The target is transmembrane protein 256 from jawed vertebrates: MAAVVFRRVAGLSGALAVGLGAYGAHGFRRSDRDEYLKELFETANKYHFLHSLALLGVPHCRKPLLAGSLLTSGMVMFCGALYYQAVTGDPVFTRAAPFGGTMLIVGWAAMAL

Our starting binder is an antibody Fv: VH: QVQLVQSGAEVKKPGSSVKVSCKASGGSLLFERISWVRQAPGQGLEWMGWILPILGLTNYAQKFQGRVIITADESSNTAYMELNSLKSEDTAVYYCAKPRVYVRSPSTGSTKYYLKIWGQGTMVTVSS VL: DIVLTQTPLSLPVSLGDQASISCRSSQSLDDSDGNTALHWYLQKPGQSPKLLIYKVSNRASGVPDRFSGSGSGTDFTLKISRVEAEDLGVYFCSQSYDYYTLTFGAGTKLELK

The site has two patches. One is a charged loop, Ser31 to Asp34, flanked by helices carrying Tyr23, Gly27 and Phe28 on one side and Tyr36 and Leu37 on the other. The second runs from Val87 and Thr88, at the end of a helix, into a loop of Gly89, Asp90 and Pro91. CDR-H1 and CDR-H3 meet the first patch, while CDR-H2, CDR-L3 and part of CDR-H3 meet the second.

I mark heavy-chain residues H: and light-chain residues L:, numbering sequentially along each chain; target residues have no prefix. Every structure and binding effect here is a computed estimate, and none is measured.

## Mutant 1

We begin in CDR-H3 with H:Pro99→Lys and H:Arg100→Met, and predicted binding seems weaker than for the starting antibody, our working design. The proline only grazes Asp32, but the arginine forms salt bridges with Asp32 and Asp34 and hydrogen-bonds to the Arg33 backbone. Methionine's side chain offers neither interaction, and lysine may loosen the loop. No reliable pose emerges, so we cannot separate these possibilities.

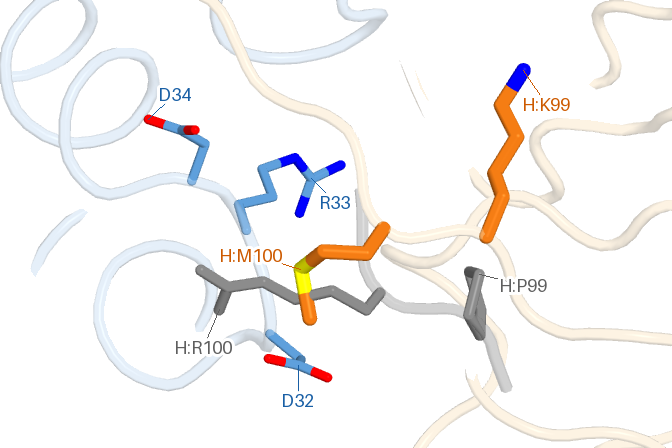
H:Arg100→Met and H:Pro99→Lys beside Asp32, Arg33 and Asp34, with old side chains gray, new ones orange and target residues blue. The close-ups each come from a single predicted structure, whose polar contacts are dashed; the text follows the consensus of the predictions, so the two can differ.

## Mutant 2

With H:Val101→Tyr and L:Tyr99→Gly, the binder is expected to grip the target worse. H:Val101 pairs its backbone with those of Asp32 and Asp34, while L:Tyr99 lies against Thr88, Gly89 and Asp90. The mutant's placement is uncertain. A bulky ring might disturb the backbone pairing, or glycine might leave the second patch poorly covered.

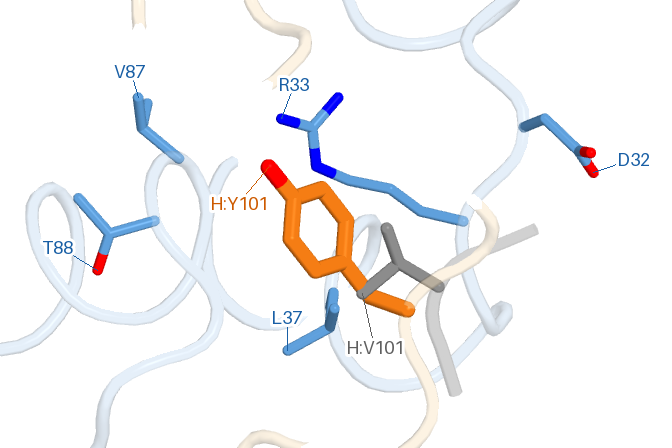
H:Val101→Tyr with Asp32, Arg33, Leu37, Val87 and Thr88.

## Mutant 3

H:Leu30→Ala with H:Leu52→Asp presumably makes a binder inferior to the working design. The first leucine rests on Tyr23, the second on Val87 and Thr88. Alanine has less reach, and aspartate would bring charge to a largely nonpolar contact. Either could hurt, but there is no dependable pose to inspect.

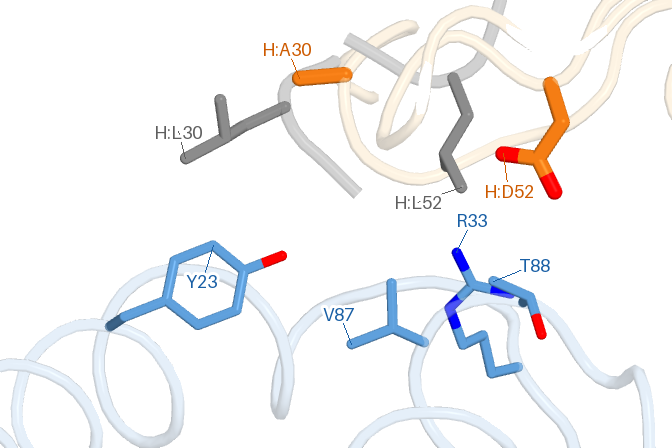
H:Leu52→Asp and H:Leu30→Ala with Tyr23, Arg33, Val87 and Thr88.

## Mutant 4

In silico, H:Glu32→Lys and H:Leu52→Tyr should leave affinity about unchanged. Lysine retains glutamate's hydrogen bond to the Asp32 backbone and adds a salt bridge to Asp34, while tyrosine covers Thr88 and Gly89 instead of Val87 and Thr88. The antibody sits differently, so the new contacts may simply replace old ones. We keep the working design.

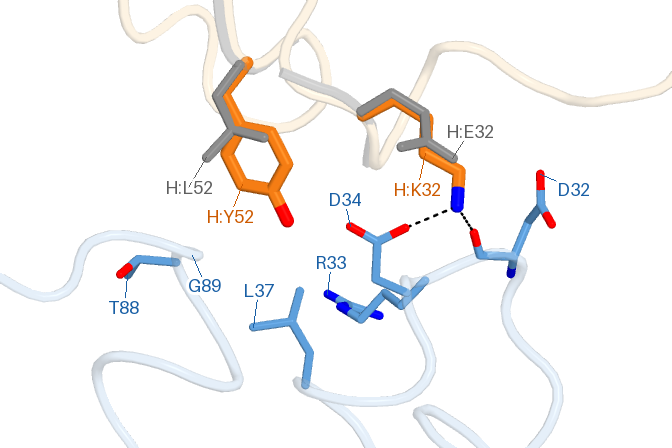
H:Leu52→Tyr and H:Glu32→Lys near Asp32, Asp34, Thr88 and Gly89, with the old binder overlaid on the new pose.

## Mutant 5

When you put in H:Leu30→Trp and H:Val103→Thr, predicted affinity falls. Tryptophan may be too large for leucine's place against Tyr23. Threonine matches valine's shape but brings a hydroxyl to its contact with Tyr36 and Leu37. Without a trustworthy pose, we cannot blame either swap alone.

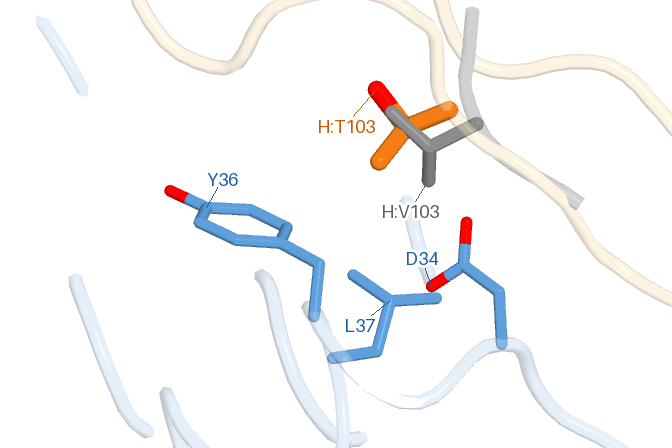
H:Val103→Thr beside Asp34, Tyr36 and Leu37.

## Mutant 6

Computed binding for the H:Arg100→Tyr, H:Lys116→Arg mutant seems stronger than for the working design. Tyrosine gives up both salt bridges, yet lies along Asp32, Arg33 and Asp34 and hydrogen-bonds to Asp34. H:Arg116 preserves lysine's salt bridge to Asp32. Nearby, H:Val101 gains contact with Arg33, while H:Leu55 leaves Val87.

So H:100 need not be charged here. A broad ring with a polar tip may suit this loop, although the swaps share the credit. We carry both forward.

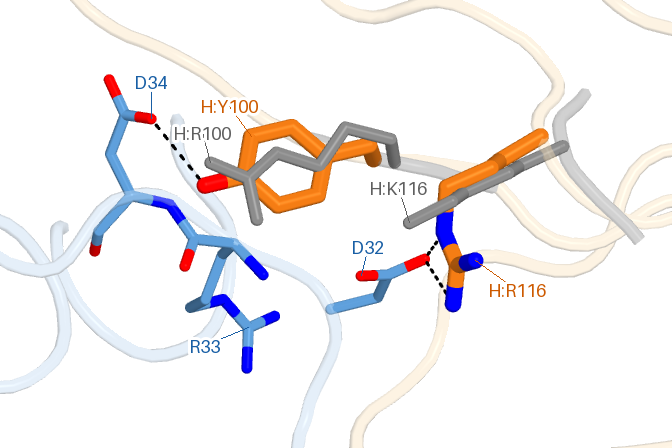
H:Arg100→Tyr and H:Lys116→Arg with Asp32, Arg33 and Asp34.

## Mutant 7

With H:Pro106→Ser and H:Gly109→Ile, the modelled grip is about the same. Serine loses proline's contact with Tyr36, and isoleucine only brushes Pro91. The H:Thr108 backbone gains a hydrogen bond to Gln85, while H:Tyr100 loses one to Asp34. These changes may cancel, and we keep neither swap.

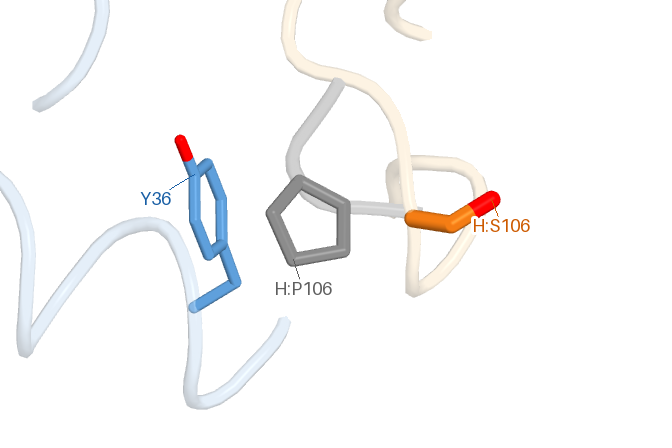
H:Pro106→Ser beside Tyr36.

## Mutant 8

H:Val103→Thr with H:Arg104→Ser is predicted to make a binder superior to the working design. Threonine keeps valine's backbone bond to Asp34 and its contact with Tyr36, and adds a second hydrogen bond to Asp34. It leaves Leu37, which H:Thr111 now touches. H:Tyr102 settles against Asp34, though H:Tyr100 loses its bond there and H:Val101 leaves Arg33. Neither residue at H:104 makes lasting contact.

A hydroxyl beside a carboxylate is a plausible gain, and it suggests tryptophan was the trouble in mutant 5, though threonine is never tested alone. Both swaps join the working design.

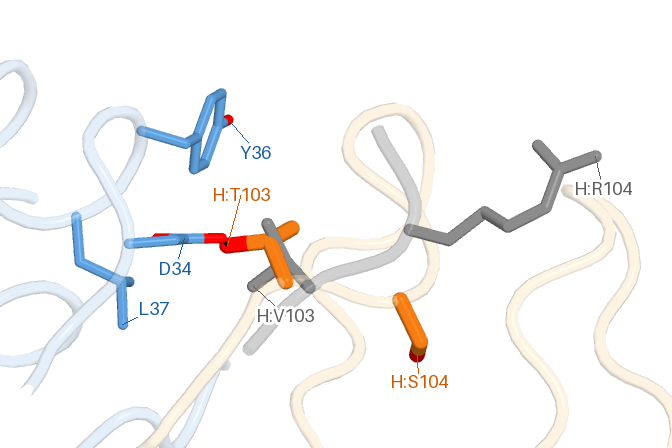
H:Val103→Thr and H:Arg104→Ser with Asp34, Tyr36 and Leu37.

## Mutant 9

In silico, H:Ile54→Arg and L:Tyr99→Trp should lower affinity. Isoleucine just skims Val87, whereas arginine ends up near the target's Arg33, positive against positive. Tryptophan touches Pro91, giving up tyrosine's contact with Gly89 and its bond to the Thr88 backbone. The pose shifts, perhaps from repulsion, the larger ring, or both.

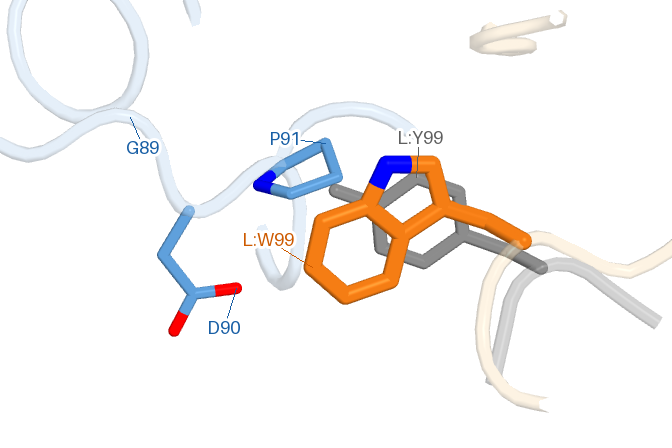
L:Tyr99→Trp near Gly89, Asp90 and Pro91, with the old binder overlaid on the new pose.

## Mutant 10

Put in H:Arg33→Ile and L:Ser96→Asn, and expected affinity drops. Isoleucine, like arginine, hardly reaches Thr88, and L:96 has no stable contact either way. Elsewhere, H:Glu32 stops packing on Asp32, H:Thr111 leaves Leu37, and H:Tyr100 loses a bond to the Asp34 backbone. The effect may be indirect, since the swapped residues' own contacts do not explain it.

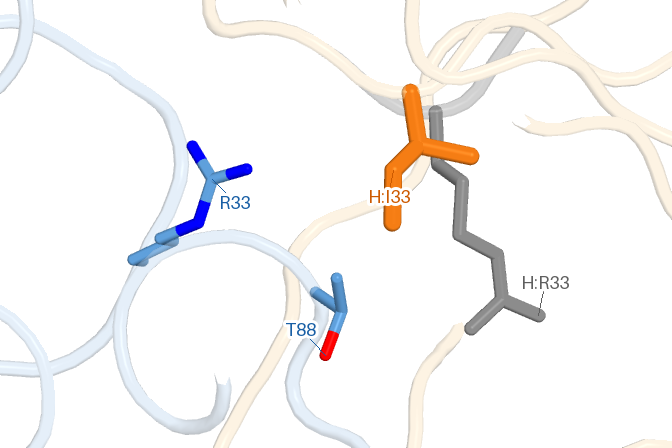
H:Arg33→Ile with the target's Arg33 and Thr88.

## Mutant 11

Predicted binding for H:Arg33→Phe with L:Tyr97→Val seems stronger than for the working design. Phenylalanine packs against Thr88, which arginine and isoleucine only graze, while L:97 stays out of steady contact. H:Glu32 and H:Tyr100 suffer the same losses as in mutant 10, so those alone probably do not explain that result. H:Val101 also leaves Leu37, and H:Glu32 sits close to the like-charged Asp32. The ring's reach to Thr88 plausibly outweighs these costs, and we adopt both swaps.

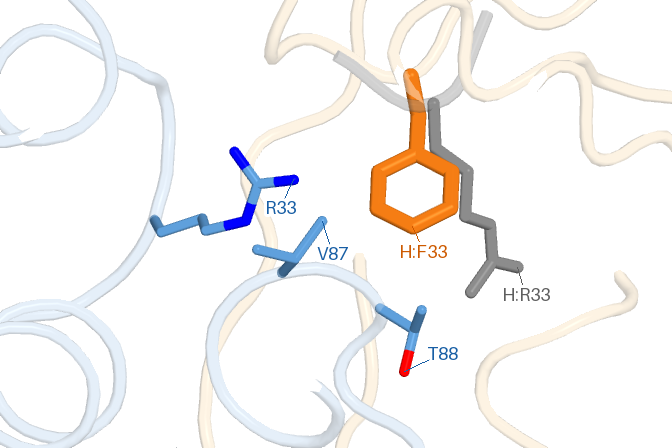
H:Arg33→Phe with the target's Arg33, Val87 and Thr88.

## Mutant 12

With H:Pro99→Asn and H:Pro106→Lys, the binder is modelled to grip better. Asparagine, like proline, scarcely meets Asp32, and lysine maintains the contact with Tyr36, presumably through its long carbon chain. What changes lies elsewhere: H:Tyr100 bonds to the Arg33 backbone, and L:Tyr99 trades its bond to the Thr88 backbone for one to Asp90. Removing two prolines may let CDR-H3 settle differently. Both swaps go forward.

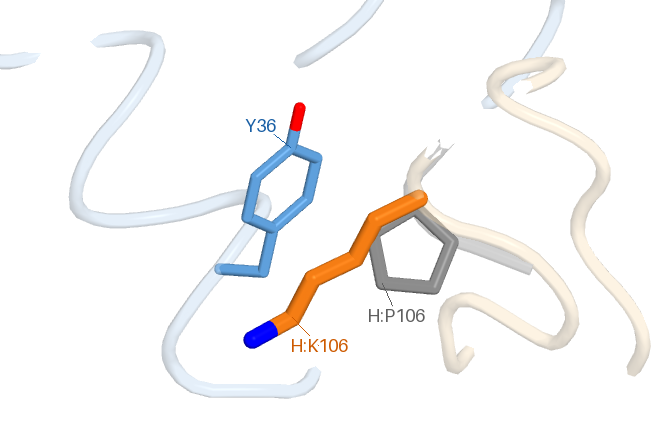
H:Pro106→Lys beside Tyr36.

## Mutant 13

H:Lys112→Gly with L:Tyr99→Phe presumably leaves binding on par with the working design. H:112 has no lasting contact before or after. Phenylalanine loses the hydrogen bond to Asp90 and the packing on Gly89 and Asp90, merely brushing Thr88, and H:Thr111 leaves Leu37. The contacts do not explain this tolerance, but it suggests the hydroxyl is dispensable. The working design stays.

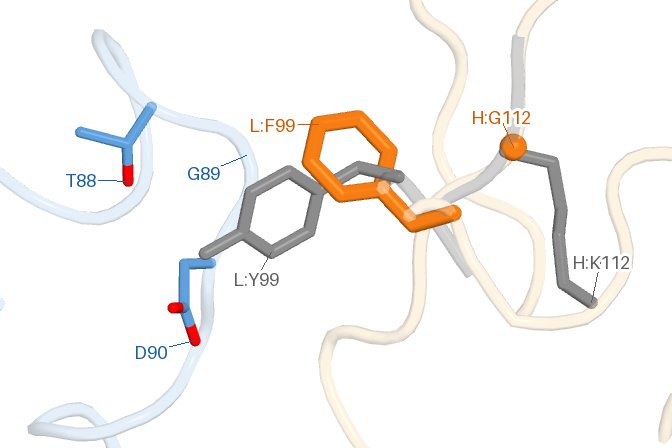
L:Tyr99→Phe and H:Lys112→Gly with Thr88, Gly89 and Asp90.

## Mutant 14

In silico, H:Leu57→Phe and L:Asp30→Gln should barely alter affinity. Leucine hardly meets Thr88, whereas phenylalanine rests on both Thr88 and Tyr84. L:30 makes no steady contact in either form. H:Tyr100 loses its bond to the Arg33 backbone, perhaps offsetting the added packing, and we keep neither swap.

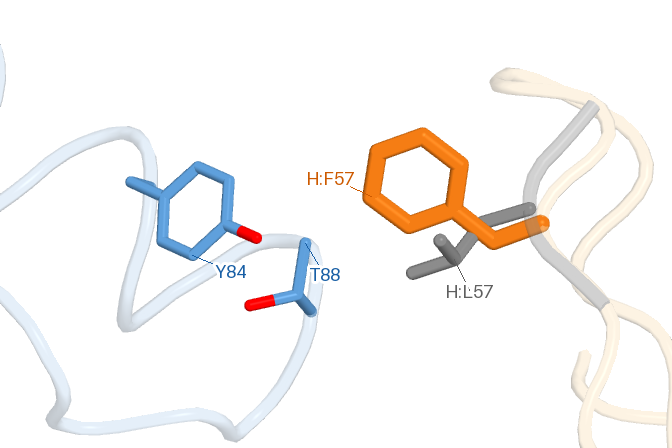
H:Leu57→Phe beside Tyr84 and Thr88.

## What the target asks for

The best design is mutant 12: VH: QVQLVQSGAEVKKPGSSVKVSCKASGGSLLFEFISWVRQAPGQGLEWMGWILPILGLTNYAQKFQGRVIITADESSNTAYMELNSLKSEDTAVYYCAKNYVYTSSKSTGSTKYYLRIWGQGTMVTVSS VL: DIVLTQTPLSLPVSLGDQASISCRSSQSLDDSDGNTALHWYLQKPGQSPKLLIYKVSNRASGVPDRFSGSGSGTDFTLKISRVEAEDLGVYFCSQSVDYYTLTFGAGTKLELK

It carries the swaps from mutants 6, 8, 11 and 12. Its interface is confidently modelled, and its predicted binding is far better than at the start.

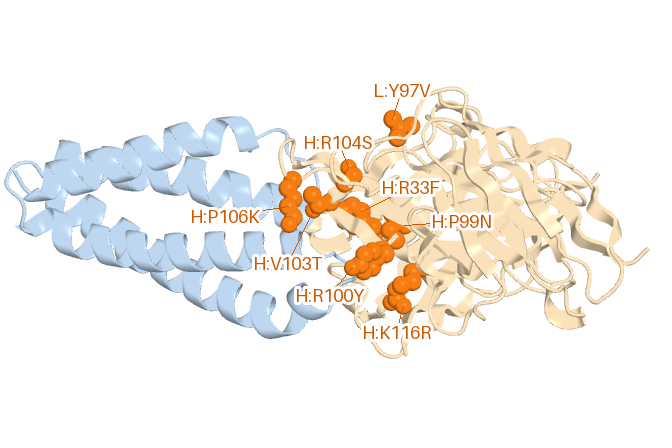
The final complex, target pale blue and binder pale orange, with changed side chains as orange spheres.

At the charged loop, the predictions favor varied chemistry: positive H:Lys98 and H:Arg116 for Asp32, tyrosine at H:100 along the loop, backbone pairing from H:Val101, and a small hydroxyl-bearing residue at H:103 for Asp34. Alongside, H:Phe31 covers Gly27 and Phe28, and H:Lys106 lies on Tyr36.

At the second patch, they favor nonpolar cover for Val87 and Thr88 from H:Leu52 and H:Phe33, with H:Thr111 on Gly89 and L:Tyr100 bonded to Asp90. L:99 appears to suit a single aromatic ring, tyrosine or phenylalanine.

They discourage aspartate at H:52, positive charge at H:54 near the target's Arg33, a bulky H:101, and much smaller or larger residues at H:30 and L:99. Because every swap comes paired with another, each of these preferences remains an inference.